Q: Two sequences to start from. The target, ISCU from Sauria: MAALRASGVRAAVLLRPGLARPPPAAGYHEKVVDHYENPRNVGSLDKKAKNVGTGLVGAPACGDVMKLQVEVDENGKIIDARFKTFGCGSAIASSSLATEWVKGKTVDEALKIKNTDIAKELCLPPVKLHCSMLAEDAIKAALADYKLKQGPNPAGPEKSTASM
The starting binder, a nanobody numbered sequentially along its chain: QVQLQESGGGLVQPGGSLRLSCAASGLTYDYNSMSWYRQAPGKERELVATTMSSGIIIQYADSVKGRFTISRDNAKNTVSLQMNSLKPEDTAVYYCNLELLTPDEDDDYWGQGTQVTVSS

In silico complex, binder last:
Amino acid sequence: MAALRASGVRAAVLLRPGLARPPPAAGYHEKVVDHYENPRNVGSLDKKAKNVGTGLVGAPACGDVMKLQVEVDENGKIIDARFKTFGCGSAIASSSLATEWVKGKTVDEALKIKNTDIAKELCLPPVKLHCSMLAEDAIKAALADYKLKQGPNPAGPEKSTASM
Amino acid sequence: QVQLQESGGGLVQPGGSLRLSCAASGLTYDYNSMSWYRQAPGKERELVATTMSSGIIIQYADSVKGRFTISRDNAKNTVSLQMNSLKPEDTAVYYCNLELLTPDEDDDYWGQGTQVTVSS
Repeated sequence: MAALRASGVRAAVLLRPGLARPPPAAGYHEKVVDHYENPRNVGSLDKKAKNVGTGLVGAPACGDVMKLQVEVDENGKIIDARFKTFGCGSAIASSSLATEWVKGKTVDEALKIKNTDIAKELCLPPVKLHCSMLAEDAIKAALADYKLKQGPNPAGPEKSTASM
Repeated sequence: QVQLQESGGGLVQPGGSLRLSCAASGLTYDYNSMSWYRQAPGKERELVATTMSSGIIIQYADSVKGRFTISRDNAKNTVSLQMNSLKPEDTAVYYCNLELLTPDEDDDYWGQGTQVTVSS
């Protein structure tokens, strides 16, 4: 009895180290699983830098908090994007995809990214559409923060900042 | 006031292992990340590994994937880095970082660092 258990336990433990952490449970589309297992651009940028815009969206009560940051060069092009997200696999995948899509775009081009585009790419079911909306909101918040840091807009002052 | 204390650095032979630990005192905000960074002489500080307080997102630098494991104990507000199969290029000062996901200005905290030296 004891000799059989010792051999089996040791062999079973040693035979498992090569297995990767299992992916999220069944029901996620393969693109969501990819972004969950291989999230793009996880990290942070210096939010105090003039050329960095930070968007922090969501609410603790709903369990989703999304931070998305962009670094913009002197030509108005997004050269880096980073995220940190609390949420389900769909929220993580939406943030991850959003950082991929904004990189290389100008601020104006990035503002055109819609939650419906994110949801379509990730094949999100209707009950998960709020995750793609948070990602769109995070992009918009990051870009708004960046624009506010530029002071009087070089393209001309605009008084619409008081509207919501 | 949040403070970070690293421990577990030292001198080790190539192929050896070390376990770094970082304890956060004064941490009361749940939505945060804890990370390990490293800086070799003459190089920029680089991310090694990060984990969210949820434990869902874990990210490693490509250079350490499969060798390093980050883990976190939220009851003790402690993050650990298990470093296996160490190489001379892993030699650096390792820094613990805590980031709070809050709009507040004081949202980023760093430890003083712990030296890891991999040499025969």
What is this target?

A: It is the iron-sulfur cluster assembly enzyme ISCU, the scaffold protein on which cells build iron-sulfur clusters. The sequence may be one domain of it.

Q: What does the site look like, and how does the starting binder sit on it?

A: No measured affinities stand behind what follows: the structures and the verdicts on binding are all computed predictions. The modelled site mixes greasy and positively charged surface. Target Phe86 is near its centre, with Pro60, Val65, Leu56, Val42 and Ile92 around it and three lysines, Lys47, Lys67 and Lys84, among them. On the binder, CDR1 Tyr31 reaches Pro60, Val65 and Phe86, and Ser33 hydrogen-bonds to Lys84. CDR2 Met52, Ile56 and Ile57 cover nonpolar surface. In CDR3, Glu99 pairs with Lys67 and Lys84, Asp107 pairs with Lys47, and Leu101 lies against Val65, Lys84 and Phe86.

Q: Take the starting design and change aspartate 30 to phenylalanine, in CDR1. Label the variant as gain, loss or neutral with respect to predicted binding.

A: Gain, by prediction. Asp30 only grazes target Phe86, while Phe30 makes full contact with it. Tyr31 also picks up Gly63, and Met52 picks up Thr85. A likely reason is that an aromatic ring suits a greasy neighbour better than a charged carboxylate does. The mutation is carried forward, so the running best now has Phe30.

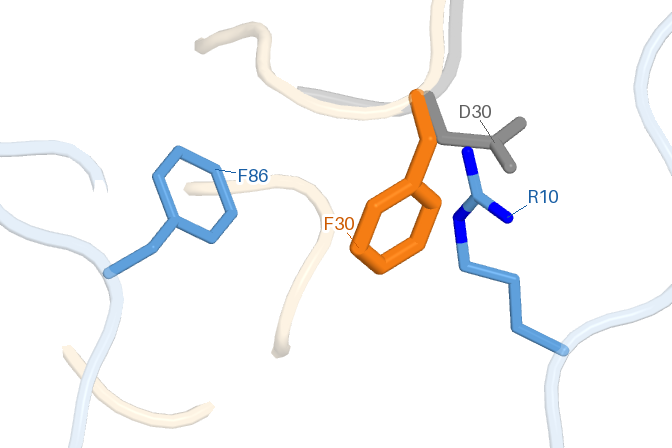
Aspartate 30 to phenylalanine, with the old side chain in gray, the new one in orange and target residues Arg10 and Phe86 in blue. Only one of the repeated predictions is pictured each time, with dashes for its possible hydrogen bonds; the description keeps to bonds found in a majority of the models.

Q: On that running best, tyrosine 31 to leucine in CDR1 comes together with proline 103 to methionine in CDR3. Would this pair be a step backward for the binder?

A: Yes, predicted binding worsens. Tyr31 hydrogen-bonds to the backbone of target Pro60 and touches Pro60, Gly63, Val65 and Phe86; Leu31 keeps only Phe86. Met103 does gain, with a backbone hydrogen bond to Lys47 and contacts with Thr54 and Leu56, but the pose shifts and Leu101 loses Val65. Leucine has no hydroxyl to hydrogen-bond with, which may outweigh what Met103 adds, though the two mutations are not separated. The running best is unchanged.

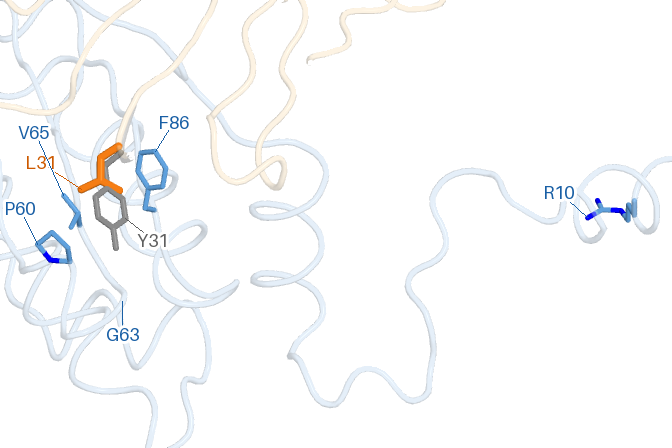
Tyrosine 31 to leucine, with target residues Arg10, Pro60, Gly63, Val65 and Phe86.

Q: Next, methionine 52 to leucine in CDR2 with aspartate 104 to threonine in CDR3. Is this double mutant a stronger binder?

A: Yes, stronger by prediction. The contacts don't explain why. Leu52 touches the same target residues as Met52 did: Lys84, Thr85 and Phe86. Asp104 gives up its backbone hydrogen bond to Lys47, and Thr104 only brushes that lysine. The pose also shifts, and neither mutation can be credited alone. Both enter the running best.

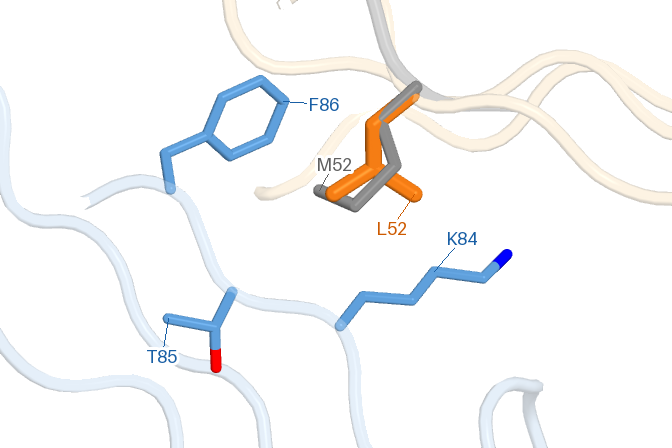
Methionine 52 to leucine, with target residues Lys84, Thr85 and Phe86.

Q: Now tyrosine 31 to asparagine in CDR1 and serine 53 to lysine in CDR2. Characterise the predicted binding outcome.

A: Impaired binding, with a large predicted drop. Before the change, Tyr31 holds the Pro60 backbone and the surface running to Phe86, while Ser53 makes only a light touch on Phe86. Afterwards the model settles on no reliable placement, so there are no new contacts to read. One plausible factor is that asparagine is small and polar where an aromatic ring was covering nonpolar surface. Lysine 53 may contribute too. The running best stays as it was, with Tyr31 and Ser53.

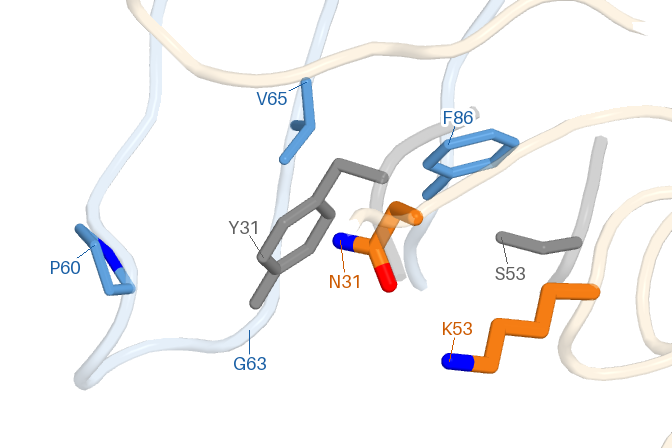
Tyrosine 31 to asparagine and serine 53 to lysine, with target residues Pro60, Gly63, Val65 and Phe86.

Q: Serine 35 to aspartate in CDR1, along with isoleucine 56 to leucine in CDR2. Label this variant as gain, loss or neutral with respect to predicted binding.

A: Gain, by prediction. Ser35 barely meets target Lys84, whereas Asp35 forms a salt bridge with it. At position 56, the isoleucine's backbone hydrogen bond to Arg21 and its contact with Tyr36 give way to leucine packing against Ile92. The new pairing of opposite charges is a reasonable explanation, but the mutations arrive together and the share of each is unknown. Both are carried forward.

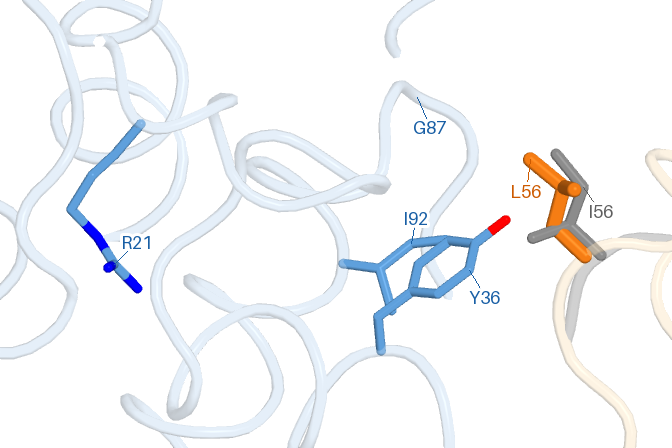
Isoleucine 56 to leucine, with target residues Arg21, Tyr36, Gly87 and Ile92.

Q: Tyrosine 29 to phenylalanine and tyrosine 31 to arginine, both in CDR1. Would this be a step backward?

A: Yes, predicted binding worsens, and by a lot. Tyr29 has a faint contact with Pro60, and Phe29 has no steady one. Arg31 swaps the hydrogen bond to the Pro60 backbone for one to the Gly63 backbone; it still touches Gly63, Val65 and Phe86 but leaves Pro60. Elsewhere, Ser53 gains Phe86, while Phe30 loses Phe86 and Leu101 loses Lys67. Arginine's positive charge may sit poorly on a site already rich in lysine. The pair leaves open how much each mutation costs, and the running best is kept.

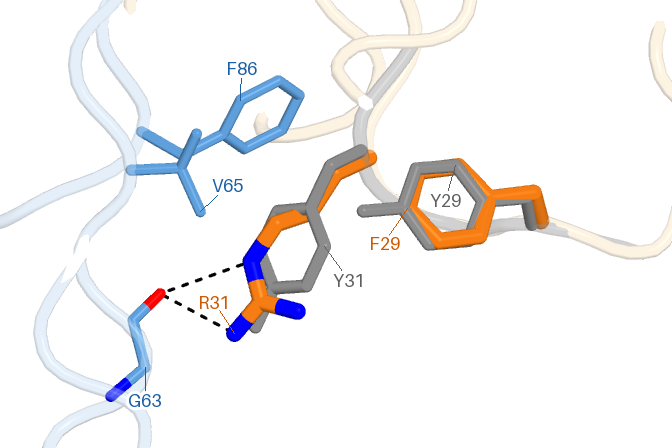
Tyrosine 31 to arginine and tyrosine 29 to phenylalanine, with target residues Gly63, Val65 and Phe86.

Q: Serine 33 to glutamine in CDR1 with aspartate 107 to phenylalanine in CDR3. Is this variant a stronger binder?

A: No, it's a much weaker binder by prediction. Ser33 hydrogen-bonds to target Lys84, and Asp107 forms a salt bridge with Lys47. With both replaced, the model gives no dependable pose, so their new contacts are unknown. Phenylalanine cannot pair with a lysine's charge as aspartate does, which may be part of the loss; glutamine's part can't be separated. Neither mutation is kept.

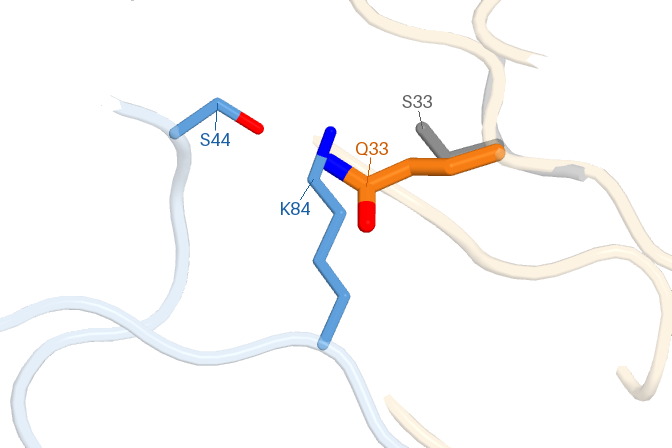
Serine 33 to glutamine, with target residues Ser44 and Lys84.

Q: Tyrosine 31 to arginine by itself, with tyrosine 29 left alone. Characterise the predicted binding outcome.

A: Impaired binding, a plain predicted loss. The contact changes match those of the double mutant: the hydrogen bond moves from the Pro60 backbone to that of Gly63, Pro60 is no longer covered, Phe30 comes off Phe86 and Leu101 off Lys67, while Ser53 gains Phe86. So arginine 31 is unfavourable on its own, perhaps because of its charge among lysines. The double mutant fares worse still against the same running best, which suggests that phenylalanine 29 adds a cost. Tyr31 remains.

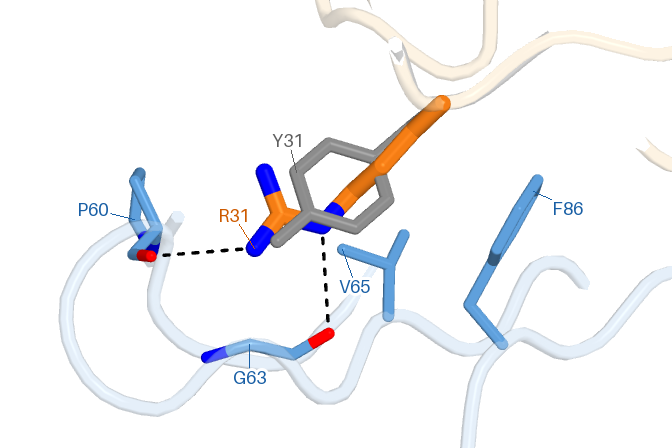
Tyrosine 31 to arginine, with target residues Pro60, Gly63, Val65 and Phe86.

Q: Asparagine 32 to phenylalanine and aspartate 35 to glutamate, both in CDR1. Gain, loss or neutral with respect to predicted binding?

A: Loss, and a large one by prediction. The mutated positions look almost unchanged: residue 32 still just grazes Phe86, and Glu35 keeps the salt bridge to Lys84. What disappears is Phe30's contact with Phe86. The longer glutamate or the bulkier phenylalanine may disturb the loop, but the contacts can't say which. The running best keeps Asn32 and Asp35.

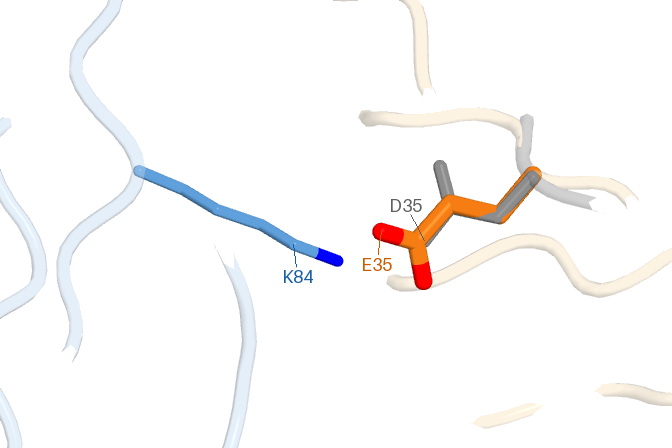
Aspartate 35 to glutamate, with target residue Lys84.

Q: Tyrosine 31 to glutamate in CDR1 with proline 103 to alanine in CDR3. Would this be a step backward for the binder?

A: Yes, predicted binding worsens greatly. Glu31 retains Phe86 but loses the hydrogen bond to the Pro60 backbone and the contacts with Pro60, Gly63 and Val65. Pro103's slight touch on Leu56 vanishes with alanine, and Leu101 loses Val65. A charged side chain is probably a poor match for this largely nonpolar patch, though alanine 103 may share the blame. The running best stands.

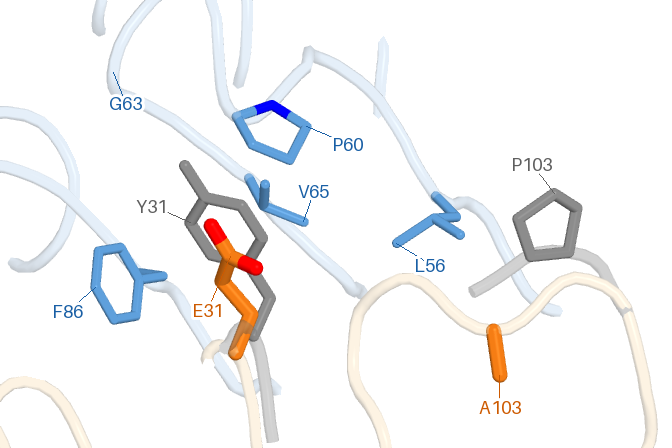
Tyrosine 31 to glutamate and proline 103 to alanine, with target residues Leu56, Pro60, Gly63, Val65 and Phe86.

Q: Phenylalanine 30 back to aspartate in CDR1, plus leucine 52 to isoleucine in CDR2. Is this double mutant a stronger binder?

A: No, it's a far weaker binder by prediction. Asp30 returns to grazing Phe86, and Ile52 keeps Lys84 and Phe86 but drops Thr85. Pro103 gains Leu56, while Leu101 loses Phe86. Losing the aromatic ring at position 30 fits the earlier result there, where phenylalanine alone improves on aspartate. How much isoleucine 52 adds is unresolved. Phe30 and Leu52 stay.

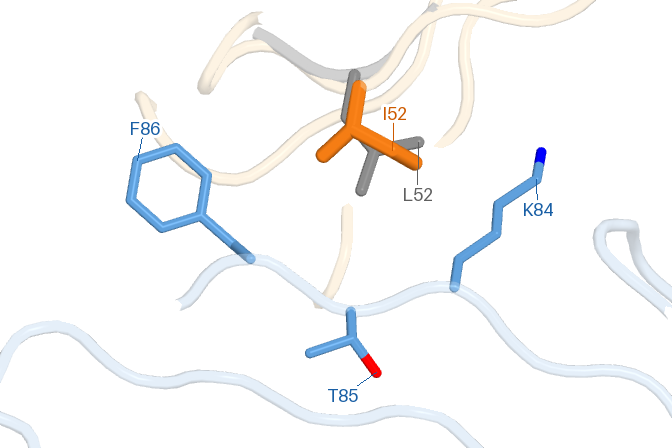
Leucine 52 to isoleucine, with target residues Lys84, Thr85 and Phe86.

Q: Aspartate 107 to leucine, a single mutation in CDR3. Characterise the predicted binding outcome.

A: Impaired binding, a plain predicted loss. Asp107's salt bridge with Lys47 goes, and Leu107 barely meets that lysine. Neighbouring Asp106 partly compensates, with a backbone hydrogen bond to Lys47 and a salt bridge to Lys67, and Pro103 gains Val65. Against that, Phe30 loses Phe86 and Leu101 loses Val65. The simplest inference is that an uncharged side chain can't replace the charge pairing with Lys47. Asp107 is retained.

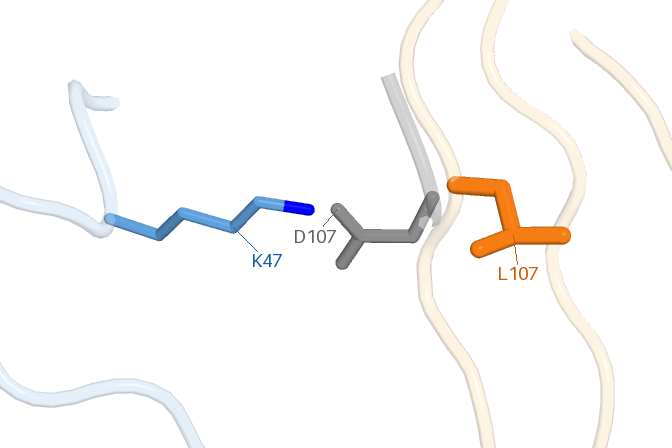
Aspartate 107 to leucine, with target residue Lys47.

Q: Asparagine 32 to tryptophan in CDR1 and glutamate 99 to histidine in CDR3. Label the variant as gain, loss or neutral with respect to predicted binding.

A: Loss, again large by prediction. Glu99 hydrogen-bonds to Ser44 and forms salt bridges with Lys67 and Lys84; Asn32 only skims Phe86. The variant has no trustworthy pose, so its contacts can't be compared. Histidine lacks glutamate's negative charge, which probably matters beside two lysines, but tryptophan's effect is not isolated. The running best is unchanged.

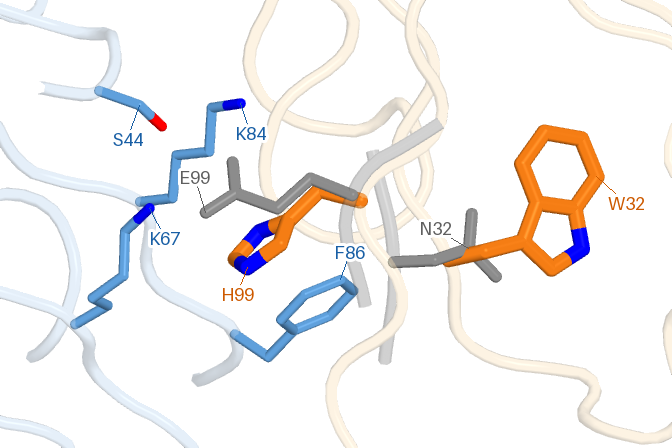
Glutamate 99 to histidine and asparagine 32 to tryptophan, with target residues Ser44, Lys67, Lys84 and Phe86.

Q: Phenylalanine 30 to threonine and asparagine 32 to arginine, both in CDR1. Would this be a step backward?

A: Yes, predicted binding worsens sharply. Thr30 has no lasting contact with the target where Phe30 covered Phe86. Arg32 still only skims Phe86, and the pose shifts. Threonine is smaller and has no ring to offer Phe86, a likely contributor, while arginine adds positive charge near a lysine-rich site. The two effects can't be divided. Neither mutation is kept.

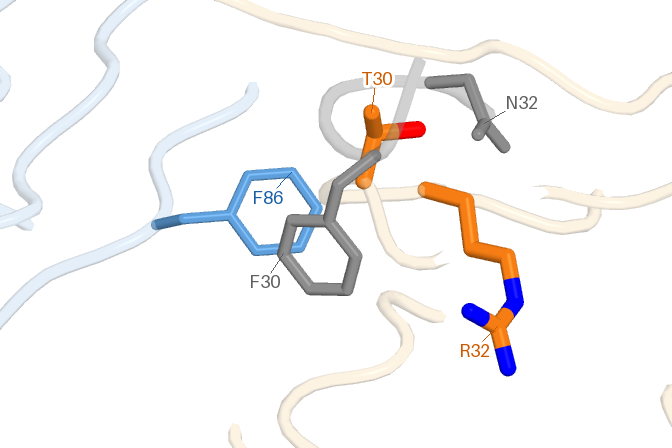
Asparagine 32 to arginine and phenylalanine 30 to threonine, with target residue Phe86.

Q: Threonine 50 to asparagine, alone, in CDR2. Is this variant a stronger binder?

A: No, it's a much weaker binder by prediction. Thr50 lightly touches Val42 and Lys84, and Asn50 only Val42. The larger changes are in CDR3, where Leu101 loses Lys67 and Phe86 while Pro103 gains Leu56. Position 50 may therefore matter mostly through its effect on neighbours, though the contacts hardly account for so large a drop. Thr50 stays.

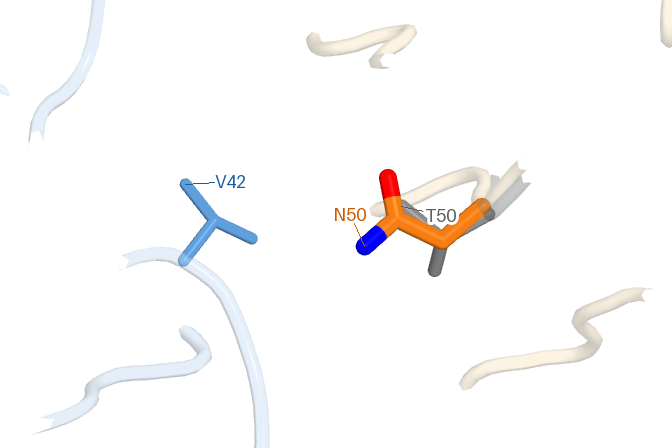
Threonine 50 to asparagine, with target residue Val42.

Q: Which design is the overall best, and how does it compare with the start?

A: It is the running best with five mutations: aspartate 30 to phenylalanine, serine 35 to aspartate, methionine 52 to leucine, isoleucine 56 to leucine and aspartate 104 to threonine. Its predicted binding is far better than the starting design's, and its modelled interface is confident. The final binder: QVQLQESGGGLVQPGGSLRLSCAASGLTYFYNSMDWYRQAPGKERELVATTLSSGLIIQYADSVKGRFTISRDNAKNTVSLQMNSLKPEDTAVYYCNLELLTPTEDDDYWGQGTQVTVSS

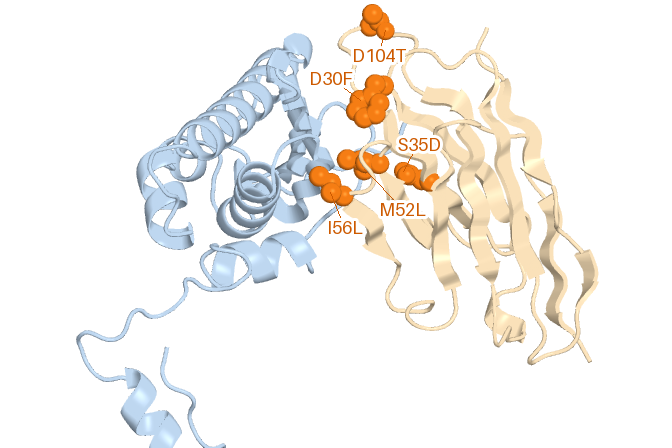
The whole final complex, with the target in pale blue, the binder in pale orange and the side chains that differ from the start as orange spheres.

Q: What, then, does this target want from a binder?

A: The predictions favor matching its two kinds of surface. Around Phe86 they favor aromatic and greasy side chains. Phenylalanine at 30 beats aspartate in a direct comparison. Tyrosine at 31 covers Pro60 to Phe86 and hydrogen-bonds to the Pro60 backbone; arginine is worse there on its own, and leucine, asparagine and glutamate all lose in company with other mutations. Leu52, Leu56, Ile57 and Leu101 fill out the nonpolar contacts, though the gains that came with leucine 52 and leucine 56 are shared with partner mutations.

For the lysines, the predictions favor acids: Asp107 for Lys47, Glu99 for Lys67 and Lys84, and Asp35 for Lys84, with Ser33 adding a hydrogen bond to Lys84. Only the case for Asp107 rests on a single mutation, to leucine; the evidence at 35, 99 and 33 comes from pairs.

What to avoid is removing the ring at 30, replacing Tyr31, neutralising Asp107, or putting asparagine at 50. Larger side chains at 32 appear only in losing pairs, so caution there is sensible but unproven. A kept contact is also no guarantee: glutamate 35 still reaches Lys84 in a variant predicted to bind far worse.